Edits to a helical minibinder against a YdhG-like domain

The surface covered by this binder was one face of a target helix, where a phenylalanine, a threonine and a valine lay among charged side chains, together with a neighboring loop of leucine, serine and acidic residues. The target was a YdhG-like domain-containing protein from the Bacteroidota/Chlorobiota group, and the 74-residue minibinder laid two helices across it. All structures and binding outcomes here were computed predictions, with none measured in the lab.

Target sequence: MNPLQPVHFRDVGELLEYLPDHERKIVDALRSIIFSCLPGCREKLAYNVPFYSRRKRICFIWPASVPWGNVKKGVRLGFSNGYLLSDELNYLEKGTRKHVYCRDFTSVQEINVDLLKTFLFEAVVVDEELARKKLLKT

Starting binder sequence: MSHIEFLEQNIPALKAESESLRAKLARIIDQYYAGELSKKQFERQFGAARERALDVKAQLEENQKLLAELKAEQ

Predicted structure:
Amino acid sequence: MNPLQPVHFRDVGELLEYLPDHERKIVDALRSIIFSCLPGCREKLAYNVPFYSRRKRICFIWPASVPWGNVKKGVRLGFSNGYLLSDELNYLEKGTRKHVYCRDFTSVQEINVDLLKTFLFEAVVVDEELARKKLLKT
Amino acid sequence: MSHIEFLEQNIPALKAESESLRAKLARIIDQYYAGELSKKQFERQFGAARERALDVKAQLEENQKLLAELKAEQ
């Protein structure tokens, strides 16, 4: 890691302008799917990449051109609580991560929209369940 | 039938059920978007399918772990 050159974006628009075309197309497609599944979610940059939240963080998009994500090619979609999803066929990859599970895309054609929607809707259920558990503890 | 033979039969069956459940979740979402399900009907059907999918995932992980252990013992 080199601390001499951090990338810094004020908003998602600046990120999109920075990205090479092939990454931008994938990010645009993923954003469209996320907004269709999570109407009213908040989109905010963290670590120079967009995070999507309702009660808590649900997912994020990490393009390879934004450093520190360990994304070698294309664009990573990460689920903040991916370990709680019913991912029976291991579509999402955990790597060495304990909670965050991800799927990388190198083209728009690789995006299975119907499958991805099932994970996004399930992630909303998990977000609500975790919030309910926290209220019961207090 | 041996434990290894049972597991080698059961794992593909669970994987096939997983594929069917994932498709079912997608169909329930499509029905909801099409206005064919109320919010309450969607929550009930999606929730039930998700509960089964979680159960199948747990069974797959258990069966695959046991199969690997038995094969390591020869």

From the binder's first helix, R22 formed salt bridges with target E88 and E122, and I29 rested against target K117, T118 and F121. From the second, F42 and F46 met target F121, R50 paired with target E122 and E129, and L54 and K57 lay along the loop. Each variant carried one binder edit and was compared with the parent sequence, meaning the best design up to that point.

Predicted affinity decreased following I to V at position 29. Isoleucine had spanned target K117, T118 and F121, whereas valine, shorter by one carbon, reached only F121. The smaller side chain probably left a gap against the target helix.

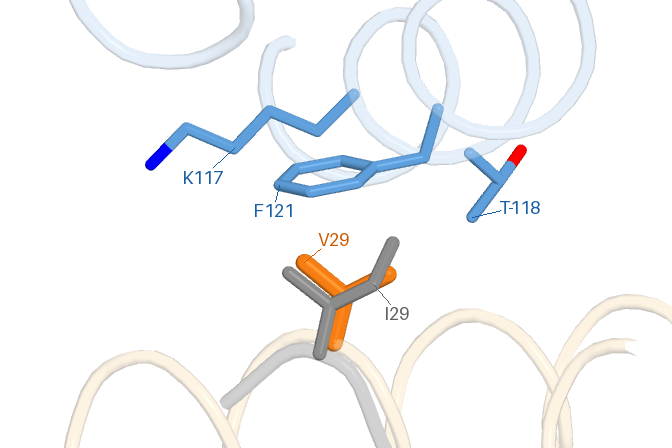
I to V at position 29 beside target K117, T118 and F121, with the old side chain gray, the new one orange and the target's residues blue. Throughout, dashed lines are the polar contacts of just the one model drawn; a bond that most other predictions lack is treated as absent in the text.

The variant with A to Q at position 26 was predicted to perform worse than the parent sequence. Alanine had just grazed target D114 and T118. With glutamine, the binder could not be placed reliably, so there were no new contacts to trust, though a longer side chain may have been hard to fit there.

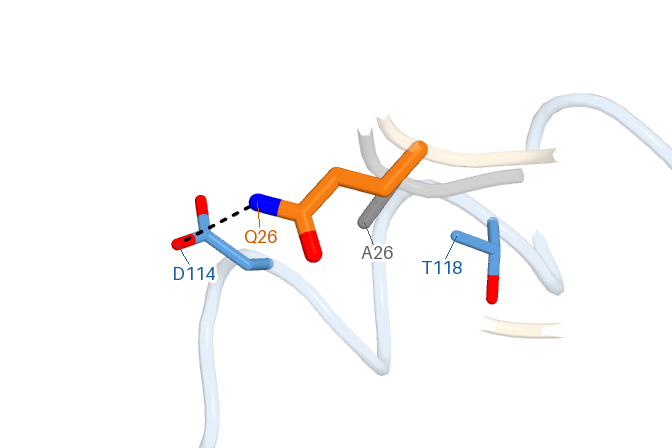
A to Q at position 26, shown with target D114 and T118.

For A to D at the same position, the modelled strength of binding shrank sharply. The placement of the binder was again uncertain. Aspartate would have added both bulk and a negative charge near target D114, which could explain why it fared even worse than glutamine.

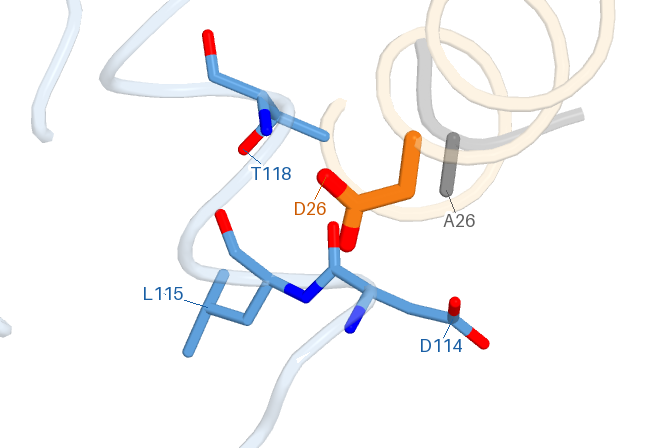
A to D at position 26, laid onto the parent sequence's pose near target D114, L115 and T118.

With R to H at position 50, the complex was expected to be far less stable. Arginine had formed salt bridges with target E122 and E129 and a hydrogen bond to the backbone of target L84. The variant gave no dependable binding geometry. Histidine is shorter and mostly uncharged at neutral pH, so it was probably a poor partner for those glutamates.

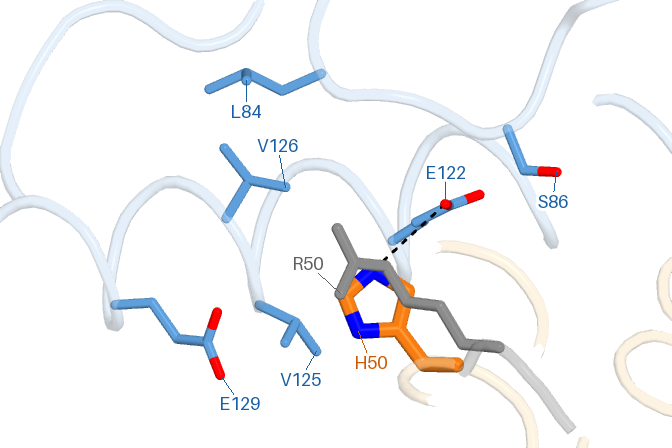
R to H at position 50, with nearby target residues including L84, E122 and E129.

Next came E to V at position 19, and the predicted call was enhanced binding. Both side chains only brushed target L89, so the contacts did not explain the gain. Removing a negative charge near an acidic target loop may have helped. V19 was carried forward in the parent sequence.

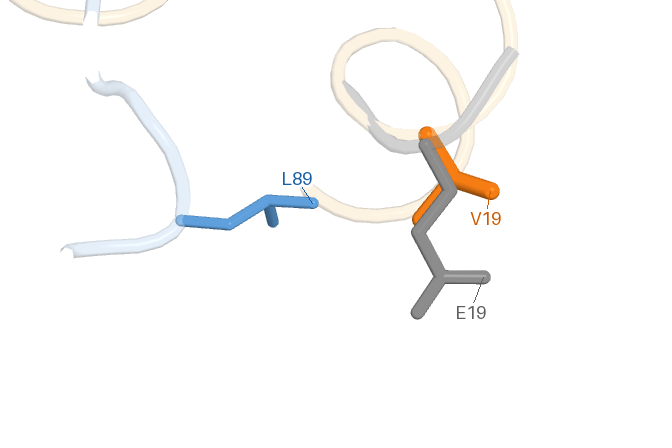
E to V at position 19, next to target L89.

Following A to H at position 53, computed affinity fell relative to the new parent sequence. Alanine had made only glancing contact with target S86 and E88. Histidine leaned on S86 and hydrogen-bonded to E88, and binder S18 also gained a hydrogen bond to that glutamate. However, binder R22 lost its salt bridge with target E88, suggesting that the added contacts came at the cost of a more valuable one.

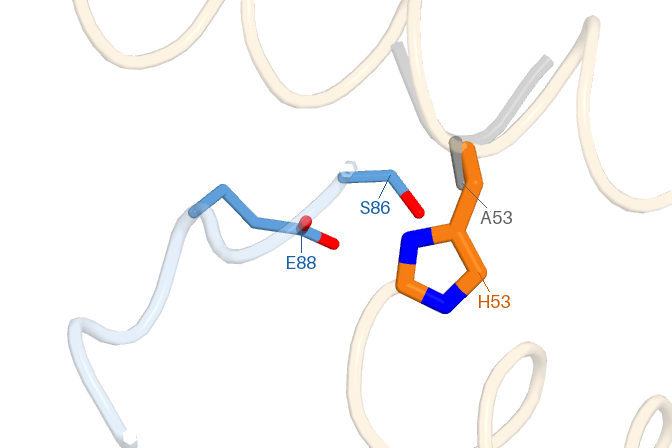
A to H at position 53, facing target S86 and E88.

The A to Y variant at position 53 performed far worse than the parent sequence in the prediction. No reliable arrangement of the complex emerged. A plausible reading was that a tyrosine ring needed more room beside the target loop than the alanine site offered.

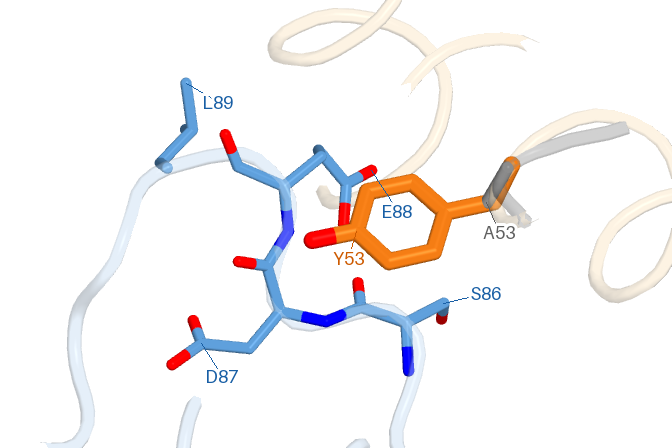
A to Y at position 53, superimposed on the parent sequence's pose beside target S86, D87, E88 and L89.

When I to V at position 29 was tried with V19 present, the predicted strength of binding shrank again. Valine kept target K117 and F121 this time but still lost T118. Binder R22 also lost its packing against target T118 and its hydrogen bond to the backbone of target S86. Binder K57 picked up a bond to that backbone and binder Y32 met target F121, apparently without making up the difference.

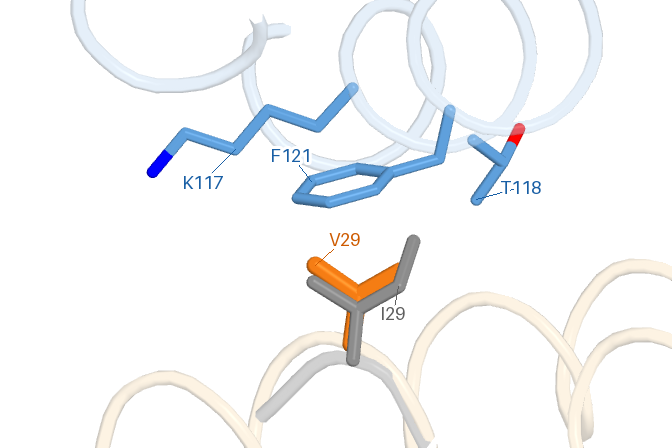
I to V at position 29 in the V19 background, with target K117, T118 and F121.

Once the binder acquired A to W at position 53, the modelled complex was much less stable. As with tyrosine, its geometry was too uncertain to interpret. Every ring tried here had done worse than alanine, and the larger ones much worse, which pointed to limited space against the target loop.

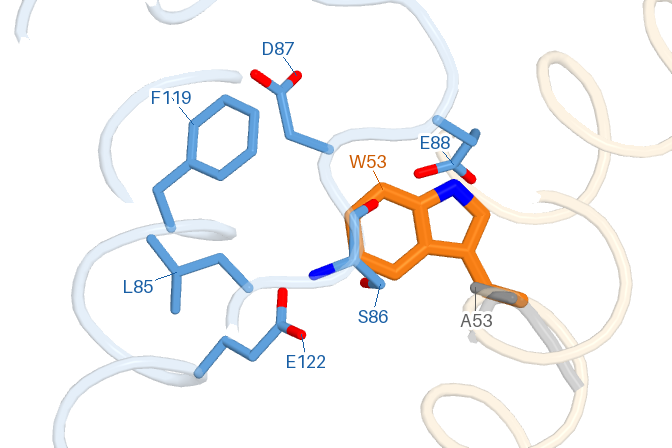
A to W at position 53, laid onto the parent sequence's pose among target residues including S86, E88, F119 and E122.

For Y to Q at position 33, the prediction was enhanced binding. Glutamine preserved tyrosine's hydrogen bond to the backbone of target S36 and its contact with target F121, while replacing simple packing against target K117 with a hydrogen bond. Neighboring binder Y32 also settled against F121. A flexible amide seemed to suit this partly polar spot better than a rigid ring, and Q33 joined V19 in the parent sequence.

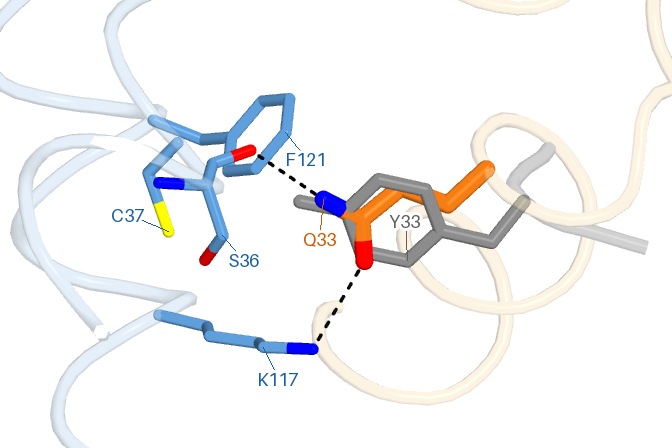
Y to Q at position 33, shown with target S36, C37, K117 and F121.

Expected affinity dropped steeply after R to P at position 50. Proline made no lasting contact with the target, giving up the salt bridges to E122 and E129 and the bond to the L84 backbone. Binder R22 lost its hydrogen bond to the target S86 backbone, and binder K57 switched from the backbone of target L85 to that of S86. Proline may also have distorted the helix, but the loss of a long, positive side chain was what it shared with the histidine variant.

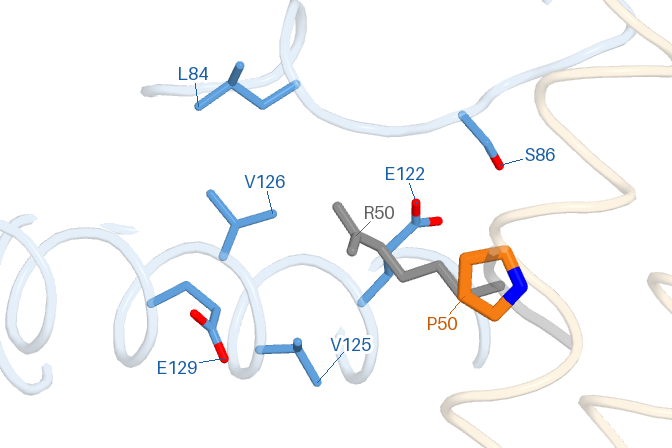
R to P at position 50, near target L84, S86, E122 and E129.

The variant carrying F to N at position 46 was computed to perform worse than the parent sequence. Phenylalanine had covered target F121, E122 and V125, while asparagine only skimmed V125. A small polar group probably could not replace the ring in burying this largely hydrophobic patch.

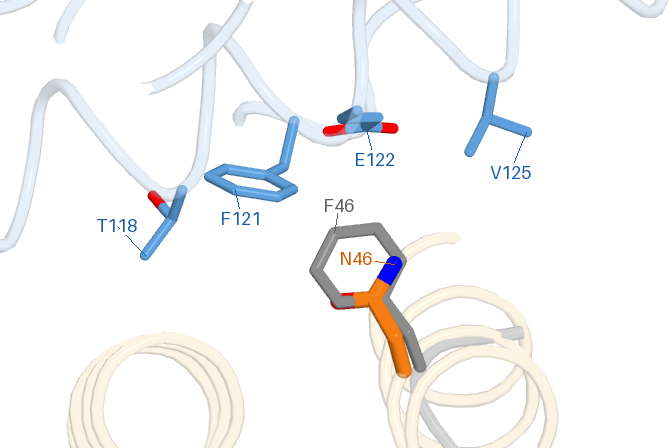
F to N at position 46, opposite target T118, F121, E122 and V125.

With Q to D at position 33, predicted binding weakened. Aspartate formed a salt bridge with target K117 but gave up the hydrogen bond to the target S36 backbone and the contact with target F121, which binder Y32 lost as well. It appeared too short to serve all of glutamine's partners, even with a favorable charge.

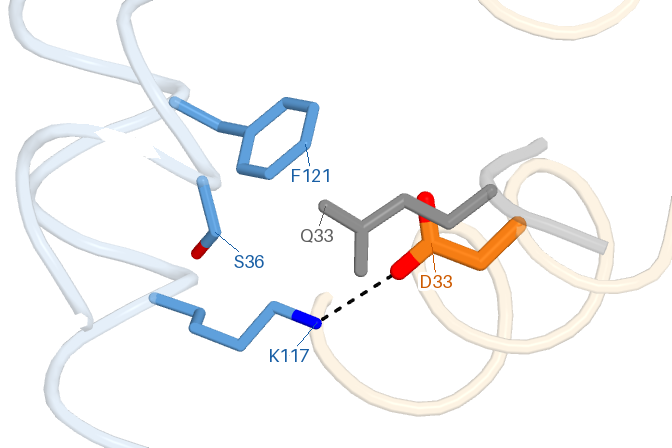
Q to D at position 33, beside target S36, K117 and F121.

Given D to N at position 30, the complex was predicted to be more stable. Aspartate had held a negative charge close to target D114. Asparagine, similar in size but neutral, hydrogen-bonded to D114, and binder A26 came to rest against the same residue. Exchanging repulsion for a hydrogen bond was the likely benefit. The parent sequence now carried V19, N30 and Q33.

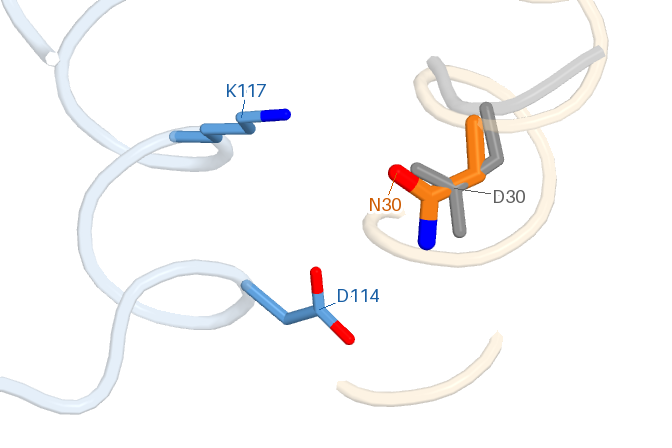
D to N at position 30, shown with target D114 and K117.

The reversal Q to Y at position 33 came next, and the predicted call was greatly reduced binding. Tyrosine still bonded to the target S36 backbone and touched target K117 and F121, but it lacked the hydrogen bond to K117. Binder A26 and N30 lost their interactions with target D114, and binder Y32 came away from F121, although binder R50 gained a bond to the target L84 backbone. The bulky ring may have kept this stretch of helix from seating closely.

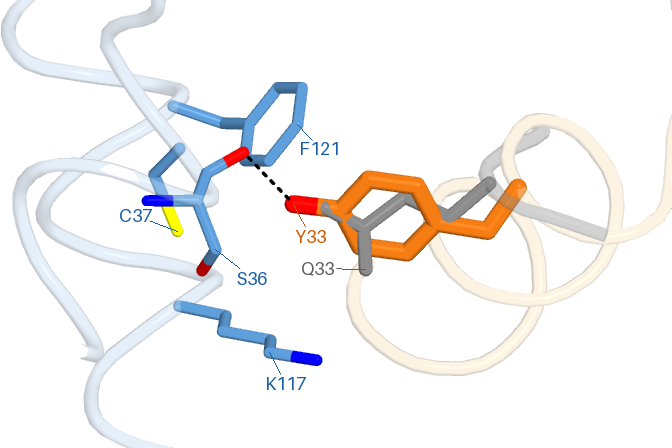
Q to Y at position 33, among target S36, C37, K117 and F121.

Modelled affinity decreased when Q to D at position 33 was repeated with N30 present. Aspartate again traded glutamine's contacts for a salt bridge with target K117. Binder N30 also lost its hydrogen bond to target D114, and binder A26 its packing there. As with tyrosine, the choice at position 33 seemed to affect contacts one and two helical turns away.

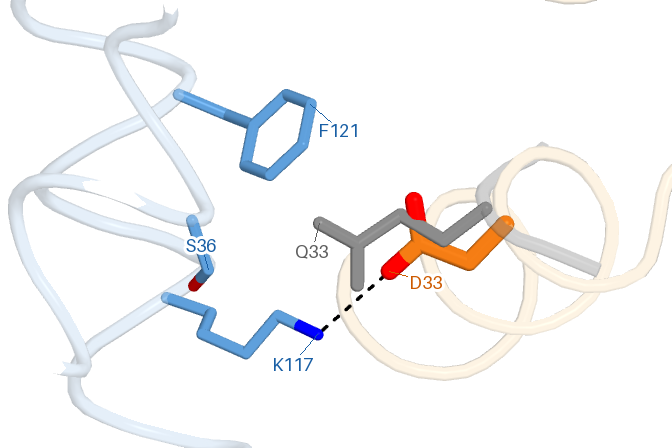
Q to D at position 33 in the N30 background, with target S36, K117 and F121.

The S to T variant at position 18 was expected to perform worse than the parent sequence. Both residues lay against target E88 and L89, so the contacts offered no explanation. Threonine's branched side chain is somewhat awkward in a helix and may have fitted less comfortably here.

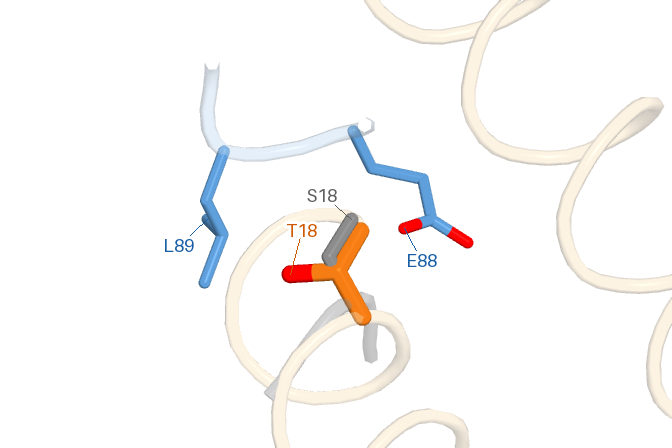
S to T at position 18, next to target E88 and L89.

For S to K at position 18, the computed strength of binding shrank greatly. Lysine kept the contacts with target E88 and L89 and added a hydrogen bond to the E88 backbone, while binder R22 reached target L89 and binder R50 reached target V125. These gains did not account for the result. Taken with threonine, it suggested that small size mattered more here than a charge complementary to the loop.

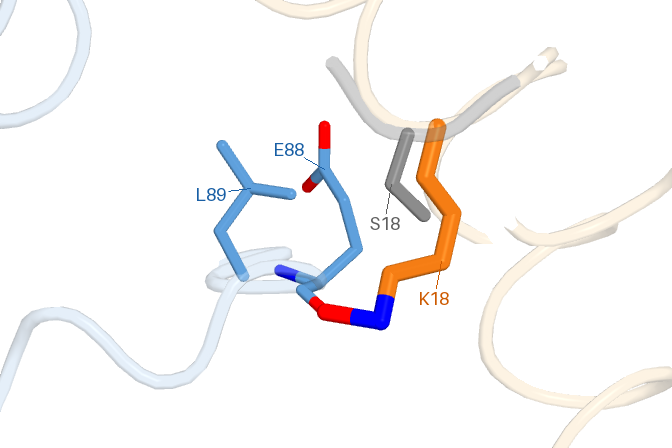
S to K at position 18, shown with target E88 and L89.

The best design overall combined E to V at position 19, D to N at position 30 and Y to Q at position 33. It was predicted to bind far better than the starting binder, and its interface was modelled with confidence.

Best binder sequence: MSHIEFLEQNIPALKAESVSLRAKLARIINQYQAGELSKKQFERQFGAARERALDVKAQLEENQKLLAELKAEQ

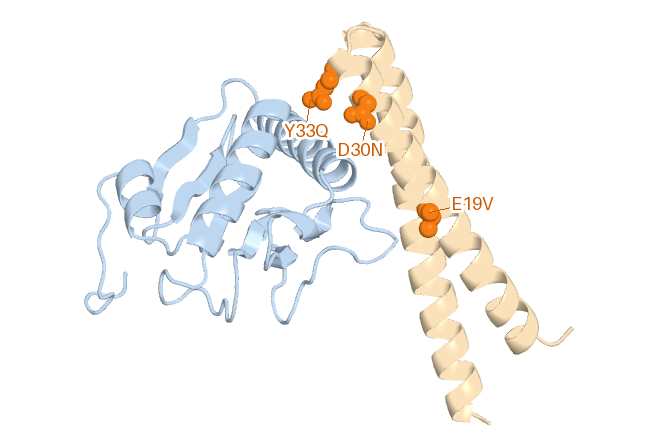
The whole final complex, with the target pale blue, the binder pale orange and the side chains that differ from the start as orange spheres.

Overall, the predictions favored a binder that covered the target's F121 patch with hydrophobic side chains and met its glutamates with arginines. Binder I29 and F46 both did better than smaller replacements, and Y32 and F42 joined them around F121. Binder R50, paired with target E122 and E129, tolerated neither substitution tried. Binder R22 linked target E88 and S86 in the loop to T118 in the helix, with binder L25, L54 and K57 alongside, though these positions were never edited.

Around that center, the predictions favored neutral amides on the binder: asparagine at position 30 for target D114, and glutamine at position 33 for target S36, K117 and F121. They also preferred valine to glutamate at position 19, and small residues at binder S18, A26 and A53. The things to avoid were extra bulk at those small positions, negative charge near target D114, tyrosine or aspartate at position 33, and any loss of reach at positions 29, 46 and 50.